Mutating a nanobody against a Bdellovibrio Mut7-C RNase domain protein

The target was a Mut7-C RNase domain-containing protein from Bdellovibrio, or possibly one domain of it.

Target sequence: MNEKHTFLVDENLLGLVRWLRMMGFDAASFKALSDDELLKIAYHQKRILLTKDRLFFARMPENLGYLVQSEEPEDQLVEVLKHYRIMPDENALSRCFKCNTPIEEIDRDKVKDKVDAKTFSIYQSFFWCPHCQKVYWEGSHFSKMQNKVEEVRKACKFDE

The site included a helical face (E37, K40, I41, Y43, H44, Q45), the loop before it (S29 to L33), an earlier helix (L14, R18, R21), and loops around K98 and H131. The binder was a 126-residue nanobody, numbered here sequentially rather than by an antibody scheme.

Starting nanobody: DVQLVESGGGLVQAGGSLRLSCAASGFTISSALMYWGRQAPGKGREWVSGIFGDDGYTAYASSVKGRFTISRDNAKNTLYLQMNNLKPEDTALYYCVKLDLEEAGDSDQGRVYRYWGQGTQVTVSS

A model of the two together, with the target as the first chain:
């Protein structure tokens, strides 16, 4: 589902990158790529190229990318999802929004030294980003993020 | 170790042809992001042509479209640029580029590493 839609996001849309990753999409962004390099990477990796640059968009091959109109990242996310008819699904919160690495479930035995004793005693299921080596669990922060995901999902459904 | 060795440049009269080669080692070109660039004296670097994906999709700068053809030989790990109907404005140092993309751990943006060799000079006389 989300793995079938991957993105390459121009530098002028970094807020959107984080939202796409939060929704579970593979969204790449790189510093100091030229327009021609962006086009080649997007085509080679089969990524949807997202930009706010009108002149750059005018040069793109048909159907390679999308010119984002909205100014606010959450509005940009809904705009993109509606354009491609992508519904957010159960893959939300499955990626590290900072480094784009899929998060993985980790054995409770391996997190004993990575979280405080109270957290370890309360929660049975733990997840981590193997690249950042950060541990996550389903506490109140996770619940707030889930609510944001549902708000986006409702925004997309309503316009169906 | 990534190494790129360009060859095939030289002096040619306008209307002539040259074929450039880029021998690659330390990686497999069939899965790499590679392109040809050039730099004319006193000017910035210009992207010329790239070949993408294992299906061999190609792209060209408008200034060379219809005259230049990019190709690769995966068995020889070599990238080629066939240049026909050469013009004096094609005079430049030509180089092949490998892009290496690395996702950064603590950053929203990954890093881009570019590898190229010394290049091969193409000079087109009028």
């Amino acid at each position: 589902m989300n793995e079938k839609h991957t993105f390459l996001v121009d530098e002028n849309l970094l807020g959107l990158v984080r939202w796409l990753r939060m929704m579970g999409f593979d969204a790449a962004s790189f510093k100091a790529l030229s327009d021609d390099e962006l086009l080649k990477i997007a085509y080679h990796q089969k990524r949807i190229l997202l930009t706010k640059d009108r002149l750059f968009f005018a040069r793109m091959p048909e159907n390679l990318g999308y010119l984002v109109q909205s100014e606010e990242p959450e509005d940009q996310l809904v705009e993109v999802l509606k354009h491609y008819r992508i519904m957010p699904d159960e893959n939300a919160l499955s990626r590290c929004f900072k480094c784009n690495t899929p998060i993985e479930e980790i054995d409770r035995d391996k997190v004993k030294d990575k979280v405080d004793a109270k957290t370890f005693s309360i929660y049975q299921s733990f997840f981590w980003c193997p690249h950042c080596q950060k541990v996550y669990w389903e506490g109140s922060h996770f619940s707030k993020m889930q609510n944001k995901v549902e708000e986006v999902r409702k925004a997309c459904k309503f316009d169906e | 170790d990534v190494q790129l060795v360009e060859s095939g440049g030289g002096l040619v009269q306008a209307g002539g042809s040259l074929r450039l080669s880029c021998a690659a080692s330390g990686f497999t070109i069939s899965s790499a992001l590679m392109y040809w660039g050039r730099q004319a004296p006193g000017k910035g670097r210009e992207w010329v042509s790239g070949i993408f994906g294992d299906d061999g999709y190609t792209a060209y700068a408008s200034s060379v479209k219809g005259r230049f053809t990019i190709s690769r030989d995966n068995a020889k790990n070599t990238l080629y640029l066939q240049m026909n109907n050469l013009k004096p404005e094609d005079t430049a140092l030509y180089y092949c580029v490998k892009l290496d993309l690395e996702e950064a751990g603590d950053s929203d943006q990954g890093r881009v590493y570019r590898y190229w060799g010394q290049g091969t000079q193409v000079t087109v006389s009028s």

All the structures and mutational effects below were computed, and none was measured in an experiment. Each variant was made from the working design, meaning the best one up to that point.

1. R114Y, in CDR3, ranked lower than the starting design. Arginine had formed a salt bridge with target E37 and a hydrogen bond to the backbone of target A32. The variant could not be placed reliably, so loss of the charge pair was only a possible cause.

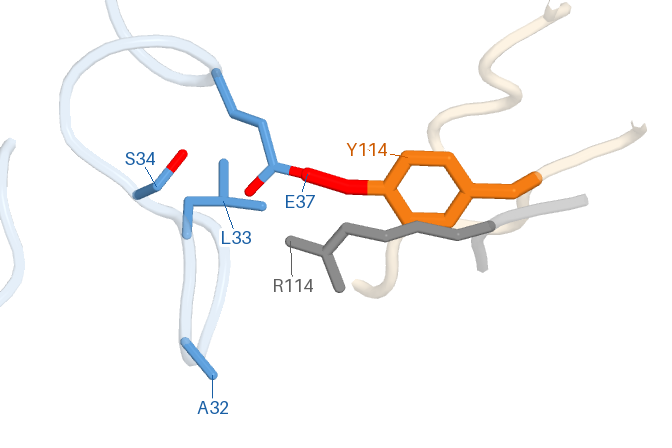
R114Y beside target A32, L33 and E37, with the old side chain gray, the new one orange and target residues blue. Dashes in these pictures mark polar contacts in a single prediction; the discussion ignores those that don't recur across predictions.

2. Q109F, in CDR3, improved predicted binding and was kept. Glutamine had lain against target L14, S29, F30 and K31, hydrogen bonding to S29. Phenylalanine gave up that bond and L14 but reached target E11, and its ring may have covered the loop better. Other CDR3 contacts shifted too: binder E103 gained a salt bridge to target R47 while approaching the like-charged D26, and binder G110 lost a backbone hydrogen bond to target K31.

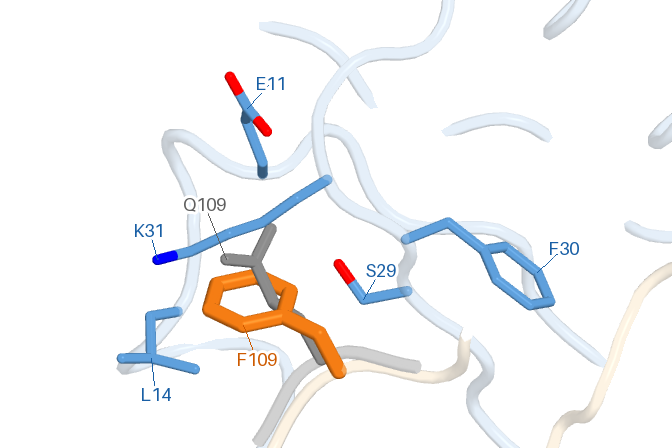
Q109F among target E11, L14, S29, F30 and K31.

3. D55S in CDR2, with L101N and R111I in CDR3, ranked far lower. Binder D55 had hydrogen bonded to target Y43, binder L101 had rested on target F30 and I41, and binder R111 had only grazed that F30. No dependable complex emerged, and the blame could not be divided.

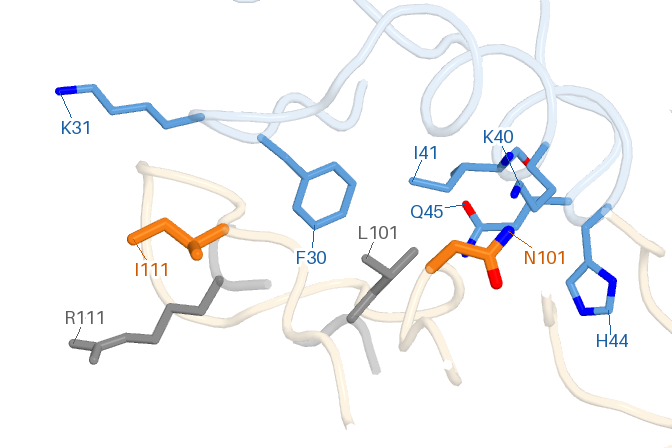
L101N and R111I laid onto the earlier design's pose, near target F30, K31, I41 and Q45.

4. F52Y in CDR2 plus R114D was computed to be highly unfavorable. Binder F52 had sat against target K40 and Y43, but the variant's placement was uncertain. Putting an acid where arginine had paired with target E37 plausibly caused repulsion, though R114D was never tested alone.

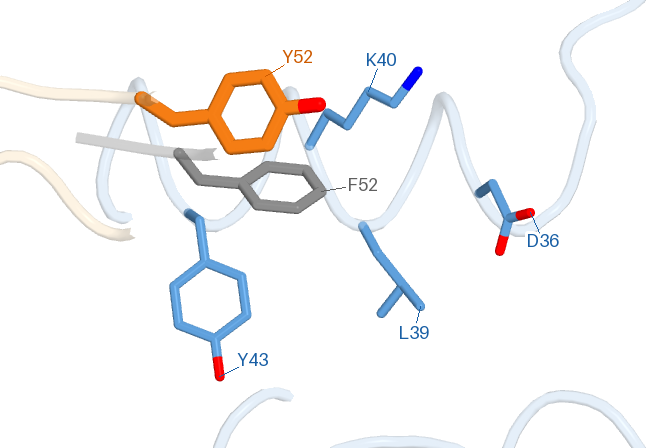
F52Y near target D36, L39, K40 and Y43.

5. S31D in CDR1 with L101E sharply reduced predicted binding. Binder S31 had made only glancing contact with target H44, whereas binder L101 had covered target F30 and I41. Burying a charge on that hydrophobic pair would be costly, but there was no trustworthy structure to confirm this.

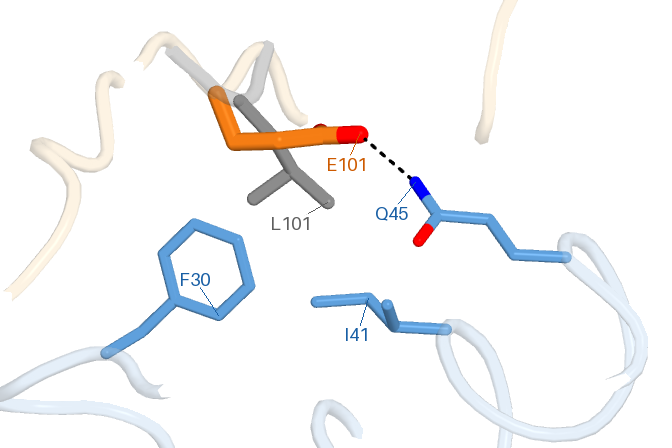
L101E near target F30, I41 and Q45.

6. L101T, G105P and D106N, all in CDR3, outperformed the working design in silico and were carried forward. Threonine retained leucine's contacts with target F30 and I41 and added a hydrogen bond to Q45, its methyl and hydroxyl apparently suiting a greasy patch with a polar rim. Proline settled against target H131, which glycine had merely brushed, and asparagine met target C132 where aspartate had lacked a steady partner. Elsewhere, binder S31 gained a backbone hydrogen bond to target H44, while binder Y35 lost its bond to target E37. No single mutation could be credited.

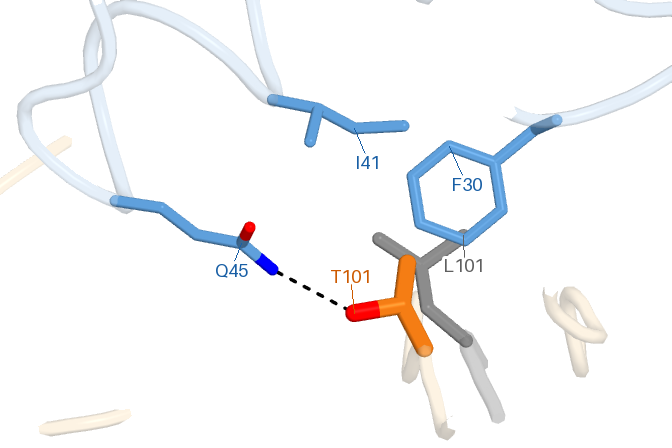
L101T near target F30, I41 and Q45.

7. S107G with R114K, both in CDR3, made the nanobody much less likely to bind, by the model. Local contacts did not explain it: lysine kept the salt bridge to target E37, and glycine skimmed target K98 and C99 as serine had. Farther away, hydrogen bonds from binder D55 to target Y43 and from binder E103 to target N100 disappeared.

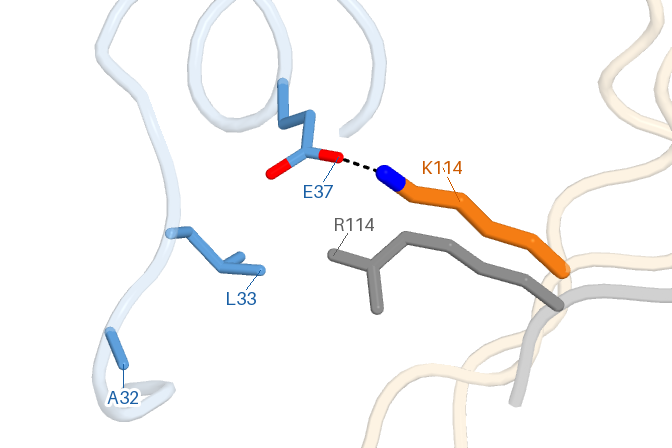
R114K beside target A32, L33 and E37.

8. S107W and V112I, in CDR3, underperformed severely in silico. Valine had fitted against target F30 and L33, while serine had hardly engaged the target. Both mutations added bulk, so crowding was conceivable, but the model found no convincing arrangement to inspect.

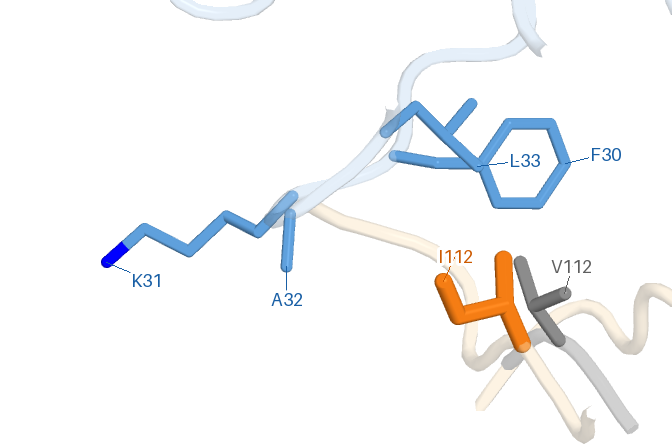
V112I beside target F30, K31, A32 and L33.

9. S31D, Y57D and D108G, one in each CDR, ranked lower. Binder D31 preserved the backbone hydrogen bond to target H44, but binder D57 lost the tyrosine's contact with target Y43. Glycine at 108 kept the backbone bonds to target R21 and K98 while forfeiting salt bridges to target R18 and K98. Either the missing ring or the missing charge could have mattered.

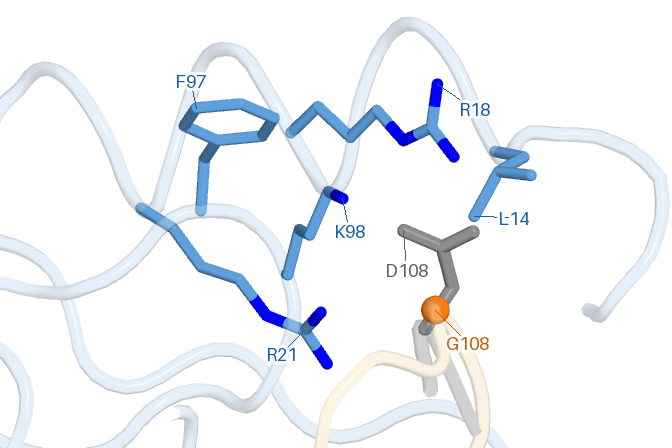
D108G among target L14, R18, R21 and K98.

10. With Y57F and S107G, predicted binding was greatly reduced. Binder Y57 had leaned on target Y43, and binder S107 had lain at the fringe of target K98 and C99. The variant had no reliable placement, leaving the cause unclear, although glycine might have made CDR3 too flexible.

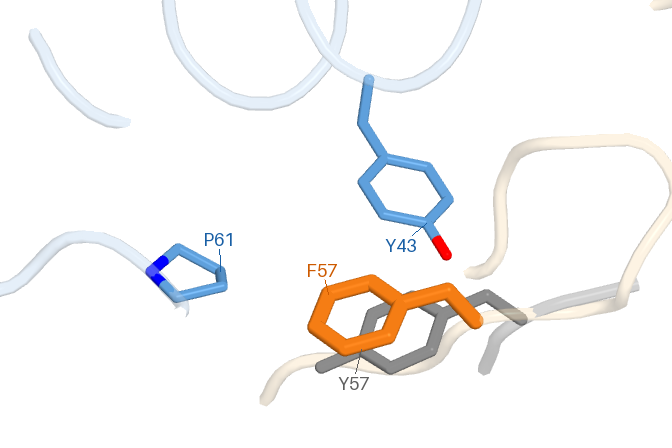
Y57F near target Y43 and P61.

11. F52Y together with L99M, in CDR3, was computed to be favorable, and both joined the working design. Tyrosine kept phenylalanine's contact with target K40 and added H44, while methionine kept leucine's contact with target I41 and added E37. Broader coverage of the helix may have outweighed a lost hydrogen bond from binder D55 to target Y43. The tolerance of F52Y here also pointed toward R114D as the trouble in variant 4, though the background differed.

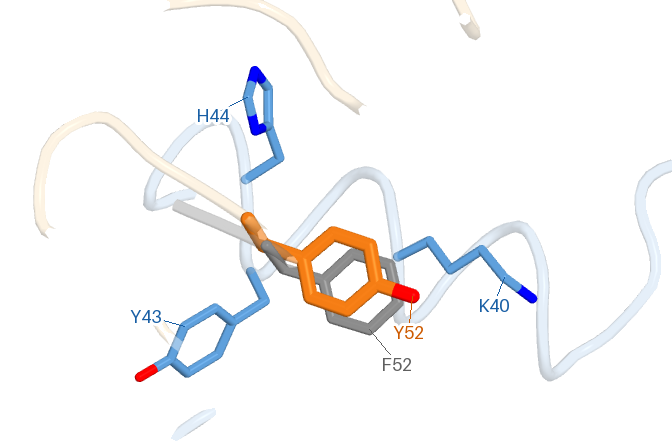
F52Y beside target K40, Y43 and H44.

12. S31T left predicted binding essentially unchanged, so serine stayed. Both residues hydrogen bonded to target H44 through the backbone, which probably made the extra methyl irrelevant.

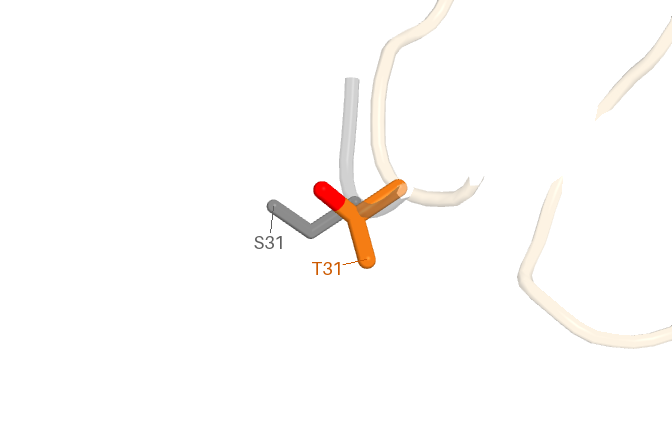
S31T, with no target residue close enough to be drawn.

13. S107H with D108N ranked far below the working design. Asparagine retained the backbone bonds but traded the salt bridges with target R18 and K98 for a hydrogen bond to R18. Histidine scarcely reached target K98, and binder N106 lost contact with target C132. Removing an acid from this basic patch was a reasonable suspect, but its effect could not be separated from that of S107H.

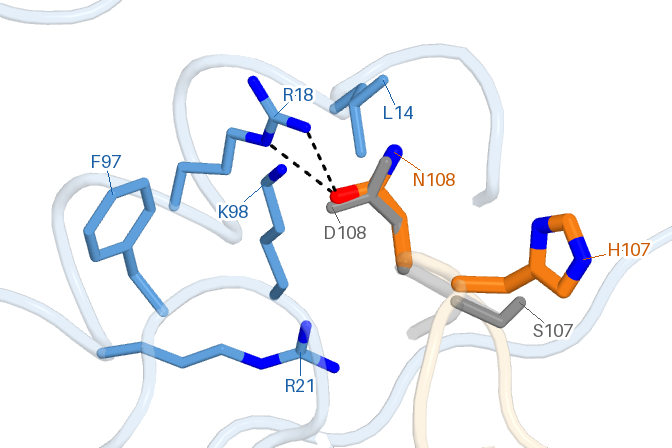
D108N and S107H among target L14, R18, R21 and K98.

14. R114Y ranked higher and was adopted. Tyrosine replaced the salt bridge to target E37 with a hydrogen bond, and binder Y57 gained a hydrogen bond to target Y43. The same mutation had ranked lower in variant 1. Perhaps the intervening changes had anchored the nanobody well enough to make the charge pair dispensable.

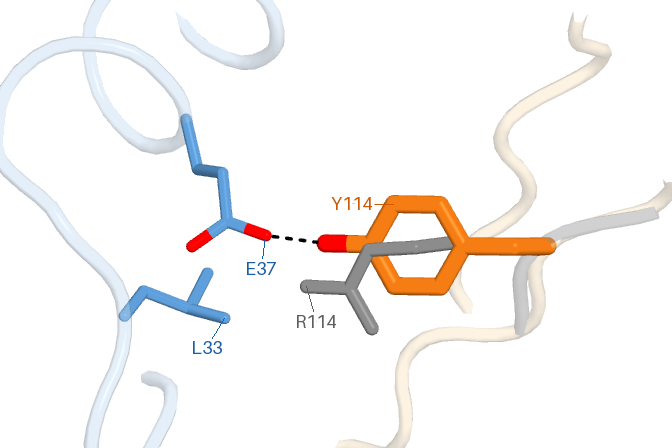
R114Y beside target L33 and E37.

15. S107W alone was computed to be strongly unfavorable. Tryptophan made fuller contact with target K98 than serine had, yet binder E103 no longer nestled against target N100, nor binder N106 against target C132. The large ring seemingly gained its contact by displacing the neighboring loop.

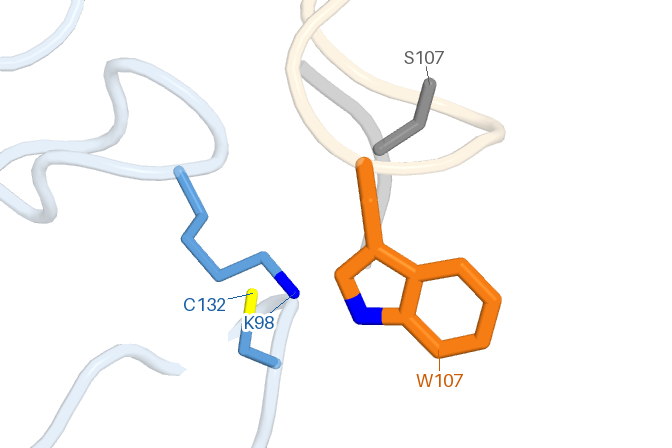
S107W near target K98 and C132.

The best design was variant 14, carrying F52Y, L99M, L101T, G105P, D106N, Q109F and R114Y. It ranked far higher than the start and had a confidently predicted interface.

Final nanobody: DVQLVESGGGLVQAGGSLRLSCAASGFTISSALMYWGRQAPGKGREWVSGIYGDDGYTAYASSVKGRFTISRDNAKNTLYLQMNNLKPEDTALYYCVKMDTEEAPNSDFGRVYYYWGQGTQVTVSS

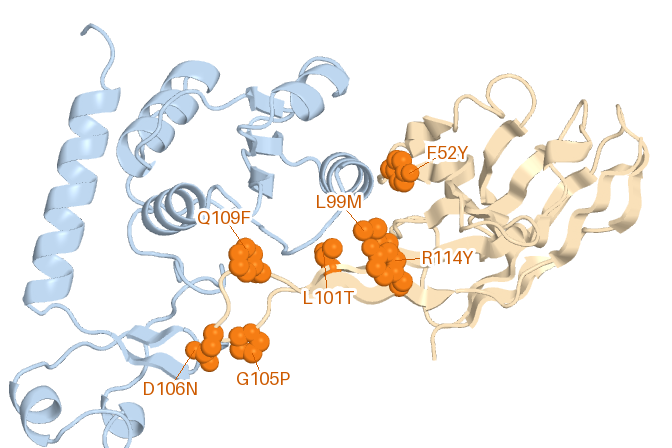
The final complex, with the target pale blue, the binder pale orange and side chains that differ from the start as orange spheres.

Along the target helix from E37 to Q45, the predictions favored aromatic and hydrophobic coverage from binder L33, Y35, W47, Y52, Y57 and M99, with binder T101 serving both hydrophobic and polar neighbors. On the target loop around F30, they favored an aromatic ring at binder 109, accompanied by V112. The best design also kept an acid at binder 108 for target R18 and K98, and set binder P105 and N106 against target H131 and C132. Opposite target E37, tyrosine was preferred at binder 114, but only in the later background.

The predictions argued against replacing binder S107: every variant that did so ranked far lower, although only tryptophan was tested alone. On weaker evidence from combined mutations, they also discouraged asparagine or glutamate at binder 101, aspartate or lysine at 114, and removal of the acid at 108.